Researcher: What surface does the binder cover on this target, an SIS domain-containing protein from the PVC group?

Target: MAGGSNVILPAGGRHVTASGDTASRFVAGYFAKIRALMEGVDPNSIARAMGMLEEAWRNDCQVFVIGNGGSAATASHWACDLNKGTARPDRPRLRVISLTDNVAHFSAIANDYGYEHVFTEQLRNLLHPGDLLVGISASGNSPNVVQAFQFAREQGARTLAVVGFTGGTLAETADCVVHFSSHEYGPVEDMQLMINHLITDWFRSVVMAAPVGDACQPAP

Starting binder: GFTAEFVAQVEGQIEFIREAVAEWKEDPDDELARRGIARRAGRWLRRVEDHPRLAARLRELLAQL

The two are predicted to dock like this:
């Protein structure tokens, strides 16, 4: 029983029960993990990632996003937000393509060639020099992502890896790495999606909002 | 025809392209930038080829590449 009624409750007392206090502490612990990842990530790595996306946009290049499982859903979400959430009728569009959305093509490659080829084979049809490949991989070691990054580099594309854990092979080889140092999938995946919203908001609020036609004319 | 709203949209796009051409001229060996400008200007030119003023501006920008 909490002490007293109305406005008088046991002050300073924390009740520990197997279910109530354990659950509350688990929630607090999870939020602490999220805060630690937000505080621990290098903000300059995120700024470099933002710059790579802006460069692709300015040069009319494509941006491909790949990942497995939950990271495949995250890749699809990145494409949705970056294409739709940043659009303005008087500015060029971002051209973001998730390679996790065409189940028929994806499954045919996996079935006929092997799962390690599911992104590289799609890139053979689409990738041009100067394009950007974004890999979302908690481990940084997913073979199909690693293979796709190697292929992209060979084709003159840039690579951006958003990774967790130790960063894996992608952290050693990508042109830009955003690394959330945690061995837990949940918190890492939360950050991988948060970055999508952060970058989308930056494009919408800053890049696309810049004045159109603001030209300093040279003296006659 | 072209609505006033669509024309204003295209004028914003043309100003973006004009700024990109000016920036490219500071580093004209940047082939990636040049090709991006050409693709973007070409797509808009095709959409507005029947609008003499907008088409002329786009053709002028393409000619600078």

Modeller: It covers a helix end and neighbouring loops. Binder Q9, Q13 and F16, on helix 1, lie against target W57, R58 and the P89–P92 loop. On helix 2, binder L32 touches target N59, C61 and G130, while R39, R40 and R43 form salt bridges with target D60. All structures and binding outcomes here come from computation, not measurement.

Researcher: What does G12→P + L32→A + W44→S do?

Modeller: It is predicted to diminish binding sharply, leaving no reliable placement. Alanine shortens the side chain resting on target N59, C61 and G130. Binder G12 only grazes the target and W44 makes no lasting contact, but proline may disrupt helix 1 and serine may loosen the fold.

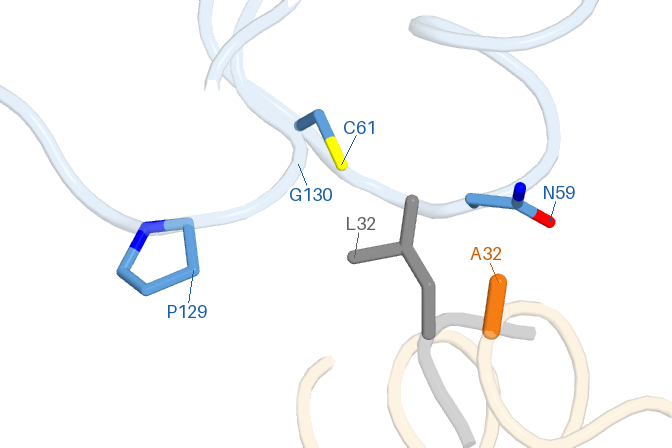
Binder L32→A beside target N59, C61, P129 and G130, with the old side chain gray, the new orange and the target blue. In every panel, a dashed line is a polar contact in that particular model; the description keeps to bonds found in a majority of the models.

Researcher: And F16→H + R43→Y?

Modeller: The pair is predicted to be strongly deleterious, and the binder's position becomes uncertain. Polar histidine may suit target W57, R58 and P92 less than phenylalanine does, and tyrosine cannot keep the salt bridge to target D60.

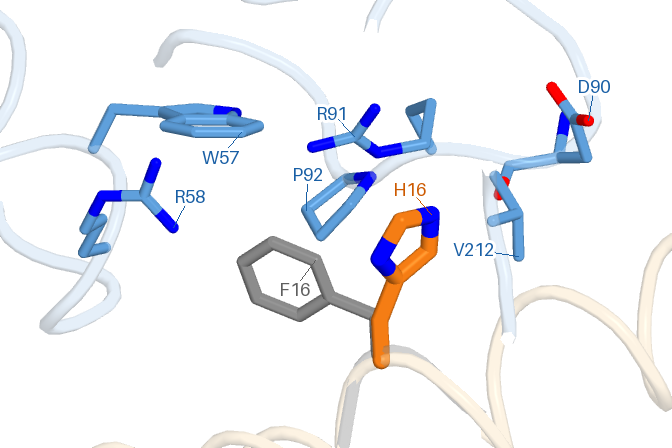
Binder F16→H, overlaid on the earlier pose, near target W57, R58 and P92.

Researcher: How does Q13→Y + R40→Q + R43→W fare?

Modeller: It is predicted to diminish binding greatly, with no trustworthy complex. Two charges facing target D60 disappear. Binder Q13 and R40 also hydrogen-bond to the target backbone, at P89 and R91 and at W57 and R58 respectively, and their replacements may not fit there.

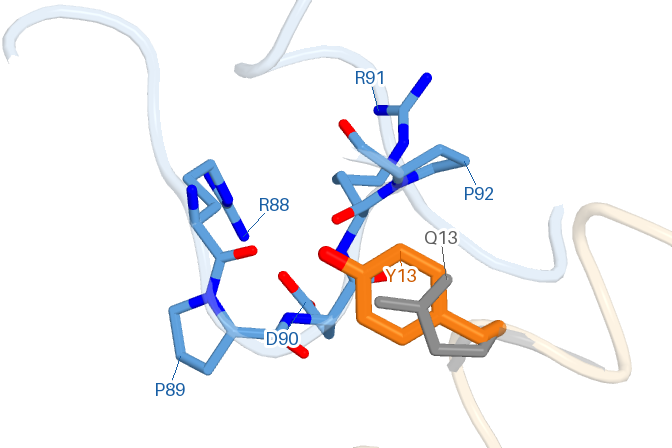
Binder Q13→Y, overlaid on the earlier pose, beside target R88 through P92.

Researcher: What about Q9→E + G12→Y + R57→E, all on the binder?

Modeller: This trial is predicted to be deleterious, and the docking is unresolved. Glutamate cannot donate the hydrogen bond that binder Q9 gives the backbone of target P89, and tyrosine may crowd target D90. Binder R57, on helix 3, has no regular contact to lose. The starting design remains the incumbent.

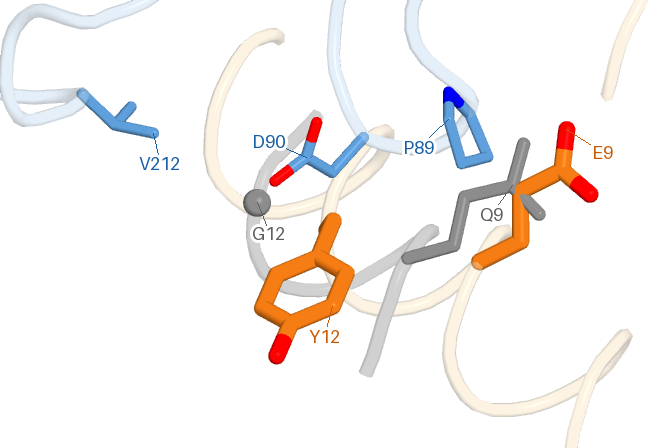
Binder Q9→E + G12→Y near target P89, D90 and V212.

Researcher: What happens with Q13→H + E19→V + L32→I?

Modeller: Together they are predicted to boost binding, and all three enter the incumbent. Binder H13 keeps the backbone hydrogen bond to target P89, loses the one to R91, and extends its packing to P92. Binder V19 sits against target G213, which glutamate only skims. Binder I32 trades target C61 for P129. Closer nonpolar packing may explain the gain, though no mutation can be singled out.

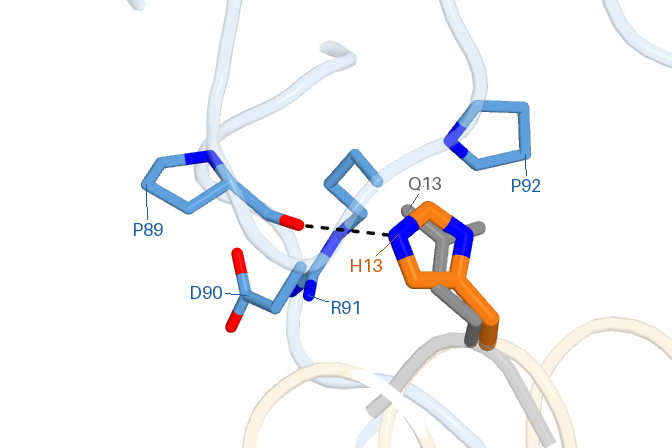
Binder Q13→H against target P89, D90, R91 and P92.

Researcher: What comes of F2→Y + A20→L?

Modeller: The effect on binding is predicted to be neutral, so the incumbent stands. Binder position 2, in a loop, stays clear of the target. Leucine reaches target R58 where alanine does not, and binder E23 gains a salt bridge to the same arginine, yet these contacts bring no evident benefit.

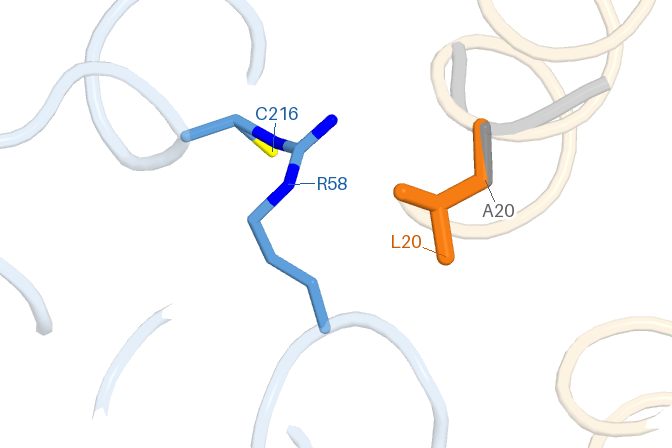
Binder A20→L with target R58 and C216.

Researcher: And F16→Y + R43→L?

Modeller: That is predicted to diminish binding severely. Tyrosine keeps phenylalanine's contacts with target W57, P92 and V212 and adds R91, but leucine abandons the D60 salt bridge. Binder H13 also loses target P92, and binder R39 its backbone hydrogen bond to target N59. The missing charge is a plausible cause, although the added hydroxyl could contribute.

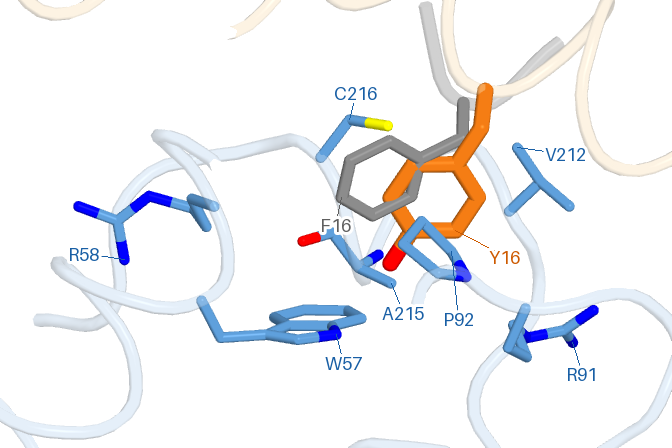
Binder F16→Y among target W57, R58, R91, P92, V212 and C216.

Researcher: What does Q9→R + E23→Y give?

Modeller: It is predicted to leave binding about the same, and neither mutation is kept. Arginine leans on target P89 as glutamine does. Tyrosine replaces a glutamate that has no persistent contact, lying along target C216, Q217 and P218 and hydrogen-bonding to the backbone of G213. Binder F16 also reaches target C216. The contacts do not explain why nothing is gained.

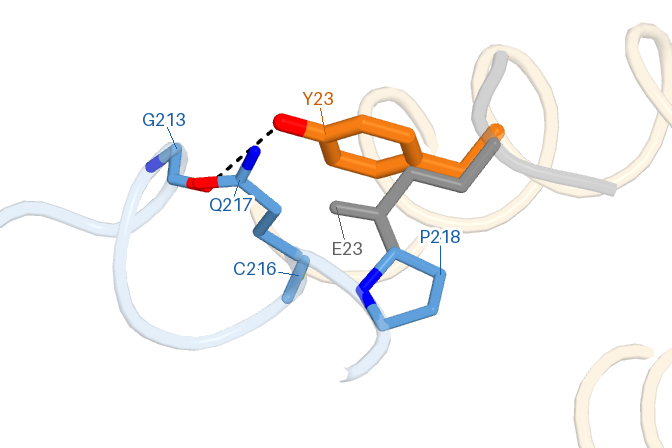
Binder E23→Y beside target G213, C216, Q217 and P218.

Researcher: How about G12→Q + E23→Y?

Modeller: This combination is predicted to be beneficial and becomes the incumbent. Binder Y23 again covers target C216 through P218, and F16 again gains C216. Where glycine hardly meets the target, Q12 rests on D90 and hydrogen-bonds to R91. Compared with the previous trial, either Q12 helps or R9 cancels a benefit from tyrosine, or both.

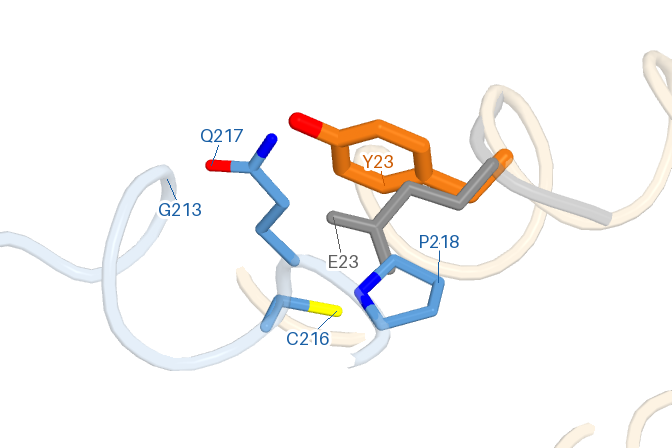
Binder E23→Y with target G213, C216, Q217 and P218.

Researcher: What follows from H13→D + I32→T?

Modeller: The pair is predicted to be highly deleterious, with no dependable binding arrangement. Aspartate cannot donate histidine's hydrogen bond to target P89 and brings negative charge near D90. Threonine offers less nonpolar surface to target N59, P129 and G130.

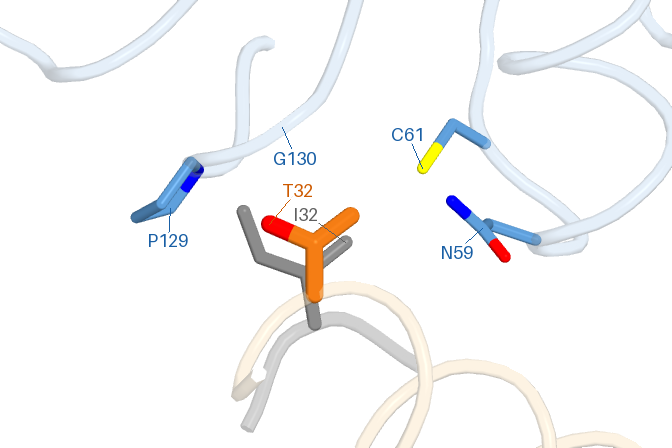
Binder I32→T near target N59, C61, P129 and G130.

Researcher: And Q9→F + H13→D + Y23→G?

Modeller: These are predicted to diminish binding drastically, and the complex is poorly defined. Aspartate again replaces the ring on the target loop, glycine gives up the packing along target C216 through P218, and phenylalanine adds bulk at P89. Their separate costs are unknown.

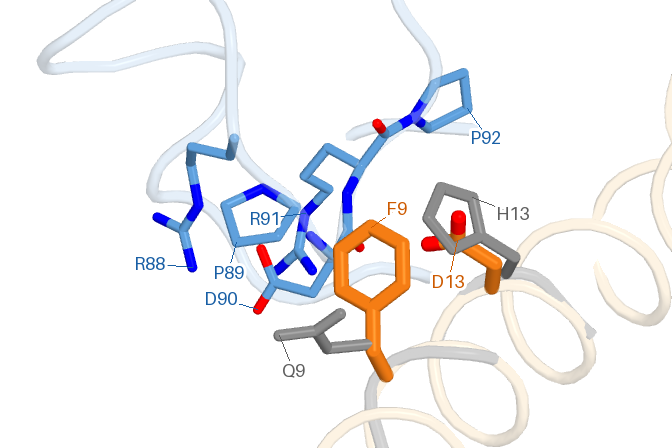
Binder H13→D + Q9→F, overlaid on the earlier pose, beside target R88 through P92.

Researcher: What about Q12→E + H13→E?

Modeller: This trial is predicted to be very deleterious too, with no convincing placement. Two residues that touch target D90 turn acidic. Repulsion from it, and the loss of histidine's hydrogen bond, probably outweigh any attraction to target R91.

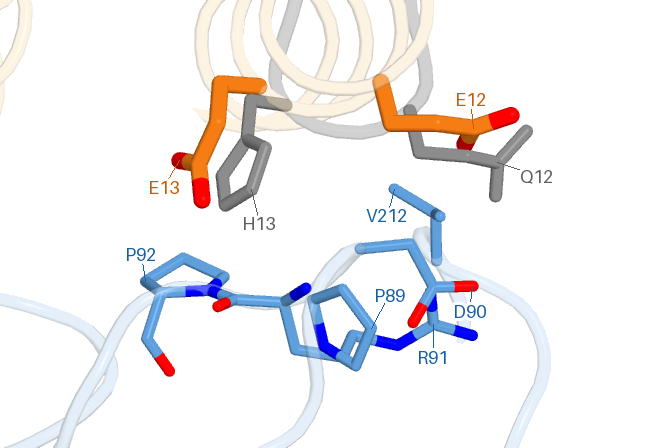
Binder H13→E + Q12→E near target P89 through P92 and V212.

Researcher: How does H13→E + R40→Y do?

Modeller: It is predicted to diminish binding heavily, leaving the orientation in doubt. Besides losing histidine, the binder loses an arginine that pairs with target D60, lies against P92 and hydrogen-bonds to the W57 and R58 backbone. Uncharged tyrosine is unlikely to do all that.

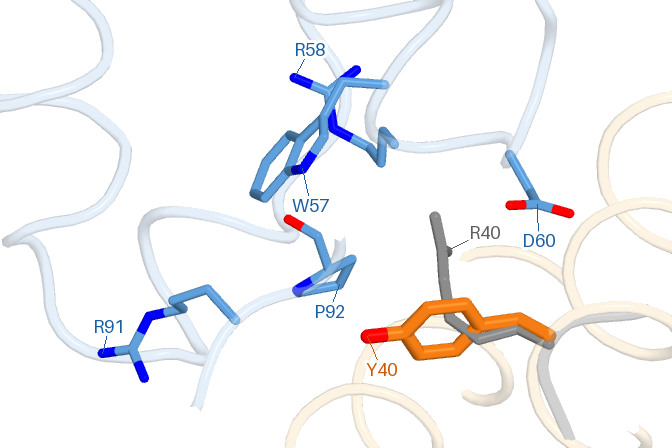
Binder R40→Y, overlaid on the earlier pose, among target W57, R58, D60, R91 and P92.

Researcher: And R40→Y + R43→K?

Modeller: The change is predicted to be markedly deleterious, and no credible docking emerges. Lysine preserves the charge that binder R43 places near target D60 and R95, which casts suspicion on losing R40. Arginine's shape may matter at both positions, though.

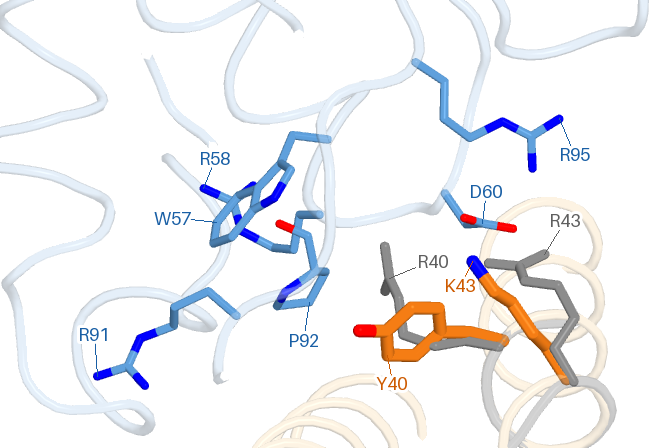
Binder R40→Y + R43→K, overlaid on the earlier pose, around target W57, R58, D60 and R95.

Researcher: What does A20→L + D30→N do?

Modeller: It is predicted to boost binding, and both mutations are kept. Binder L20 settles against target C216, which alanine only brushes. Binder V19 gains target V212, while Q12 loses its hydrogen bond to target R91. Loop position 30 stays off the target. Leucine meets R58 in its earlier, neutral trial, so its value may depend on the surrounding mutations, though removing the charge at 30 could also matter.

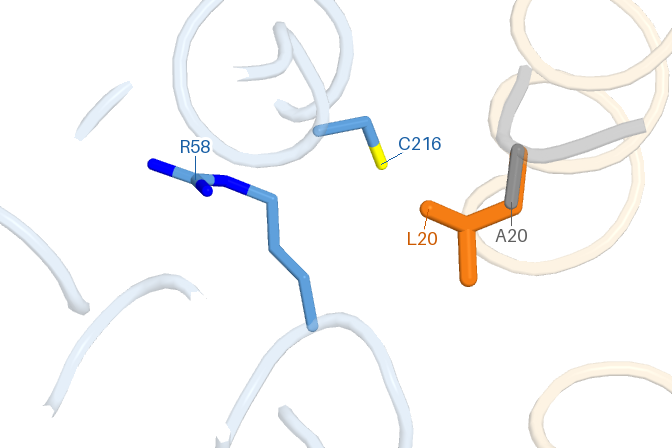
Binder A20→L beside target R58 and C216.

Researcher: Which design is best overall?

Modeller: This incumbent, predicted to bind far better than the start, with a confidently modelled interface. It carries G12→Q + Q13→H + E19→V + A20→L + E23→Y + D30→N + L32→I.

Final binder: GFTAEFVAQVEQHIEFIRVLVAYWKEDPDNEIARRGIARRAGRWLRRVEDHPRLAARLRELLAQL

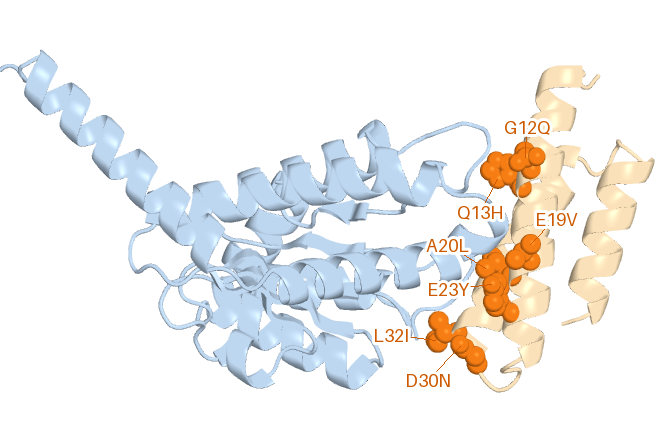
The final complex, with the target pale blue, the binder pale orange and side chains changed from the start as orange spheres.

Researcher: So what does this target want from a binder?

Modeller: The predictions favor binder arginines at 39, 40 and 43 around target D60, with 39 and 40 also bonding to nearby backbone, although 39 is never varied. Along the target's P89–P92 loop, they favor uncharged polar residues: binder Q9, Q12 and the hydrogen-bonding H13. Binder F16, V19, L20 and Y23 supply nonpolar and aromatic packing from target W57 and P92 across to V212 and C216 through P218, while I32 covers target N59, P129 and G130.

They disfavor acids at binder 9, 12 and 13, replacing R40 or R43, histidine or tyrosine at 16, and smaller side chains at 32. Every trial combines mutations, so each single-position preference remains an inference.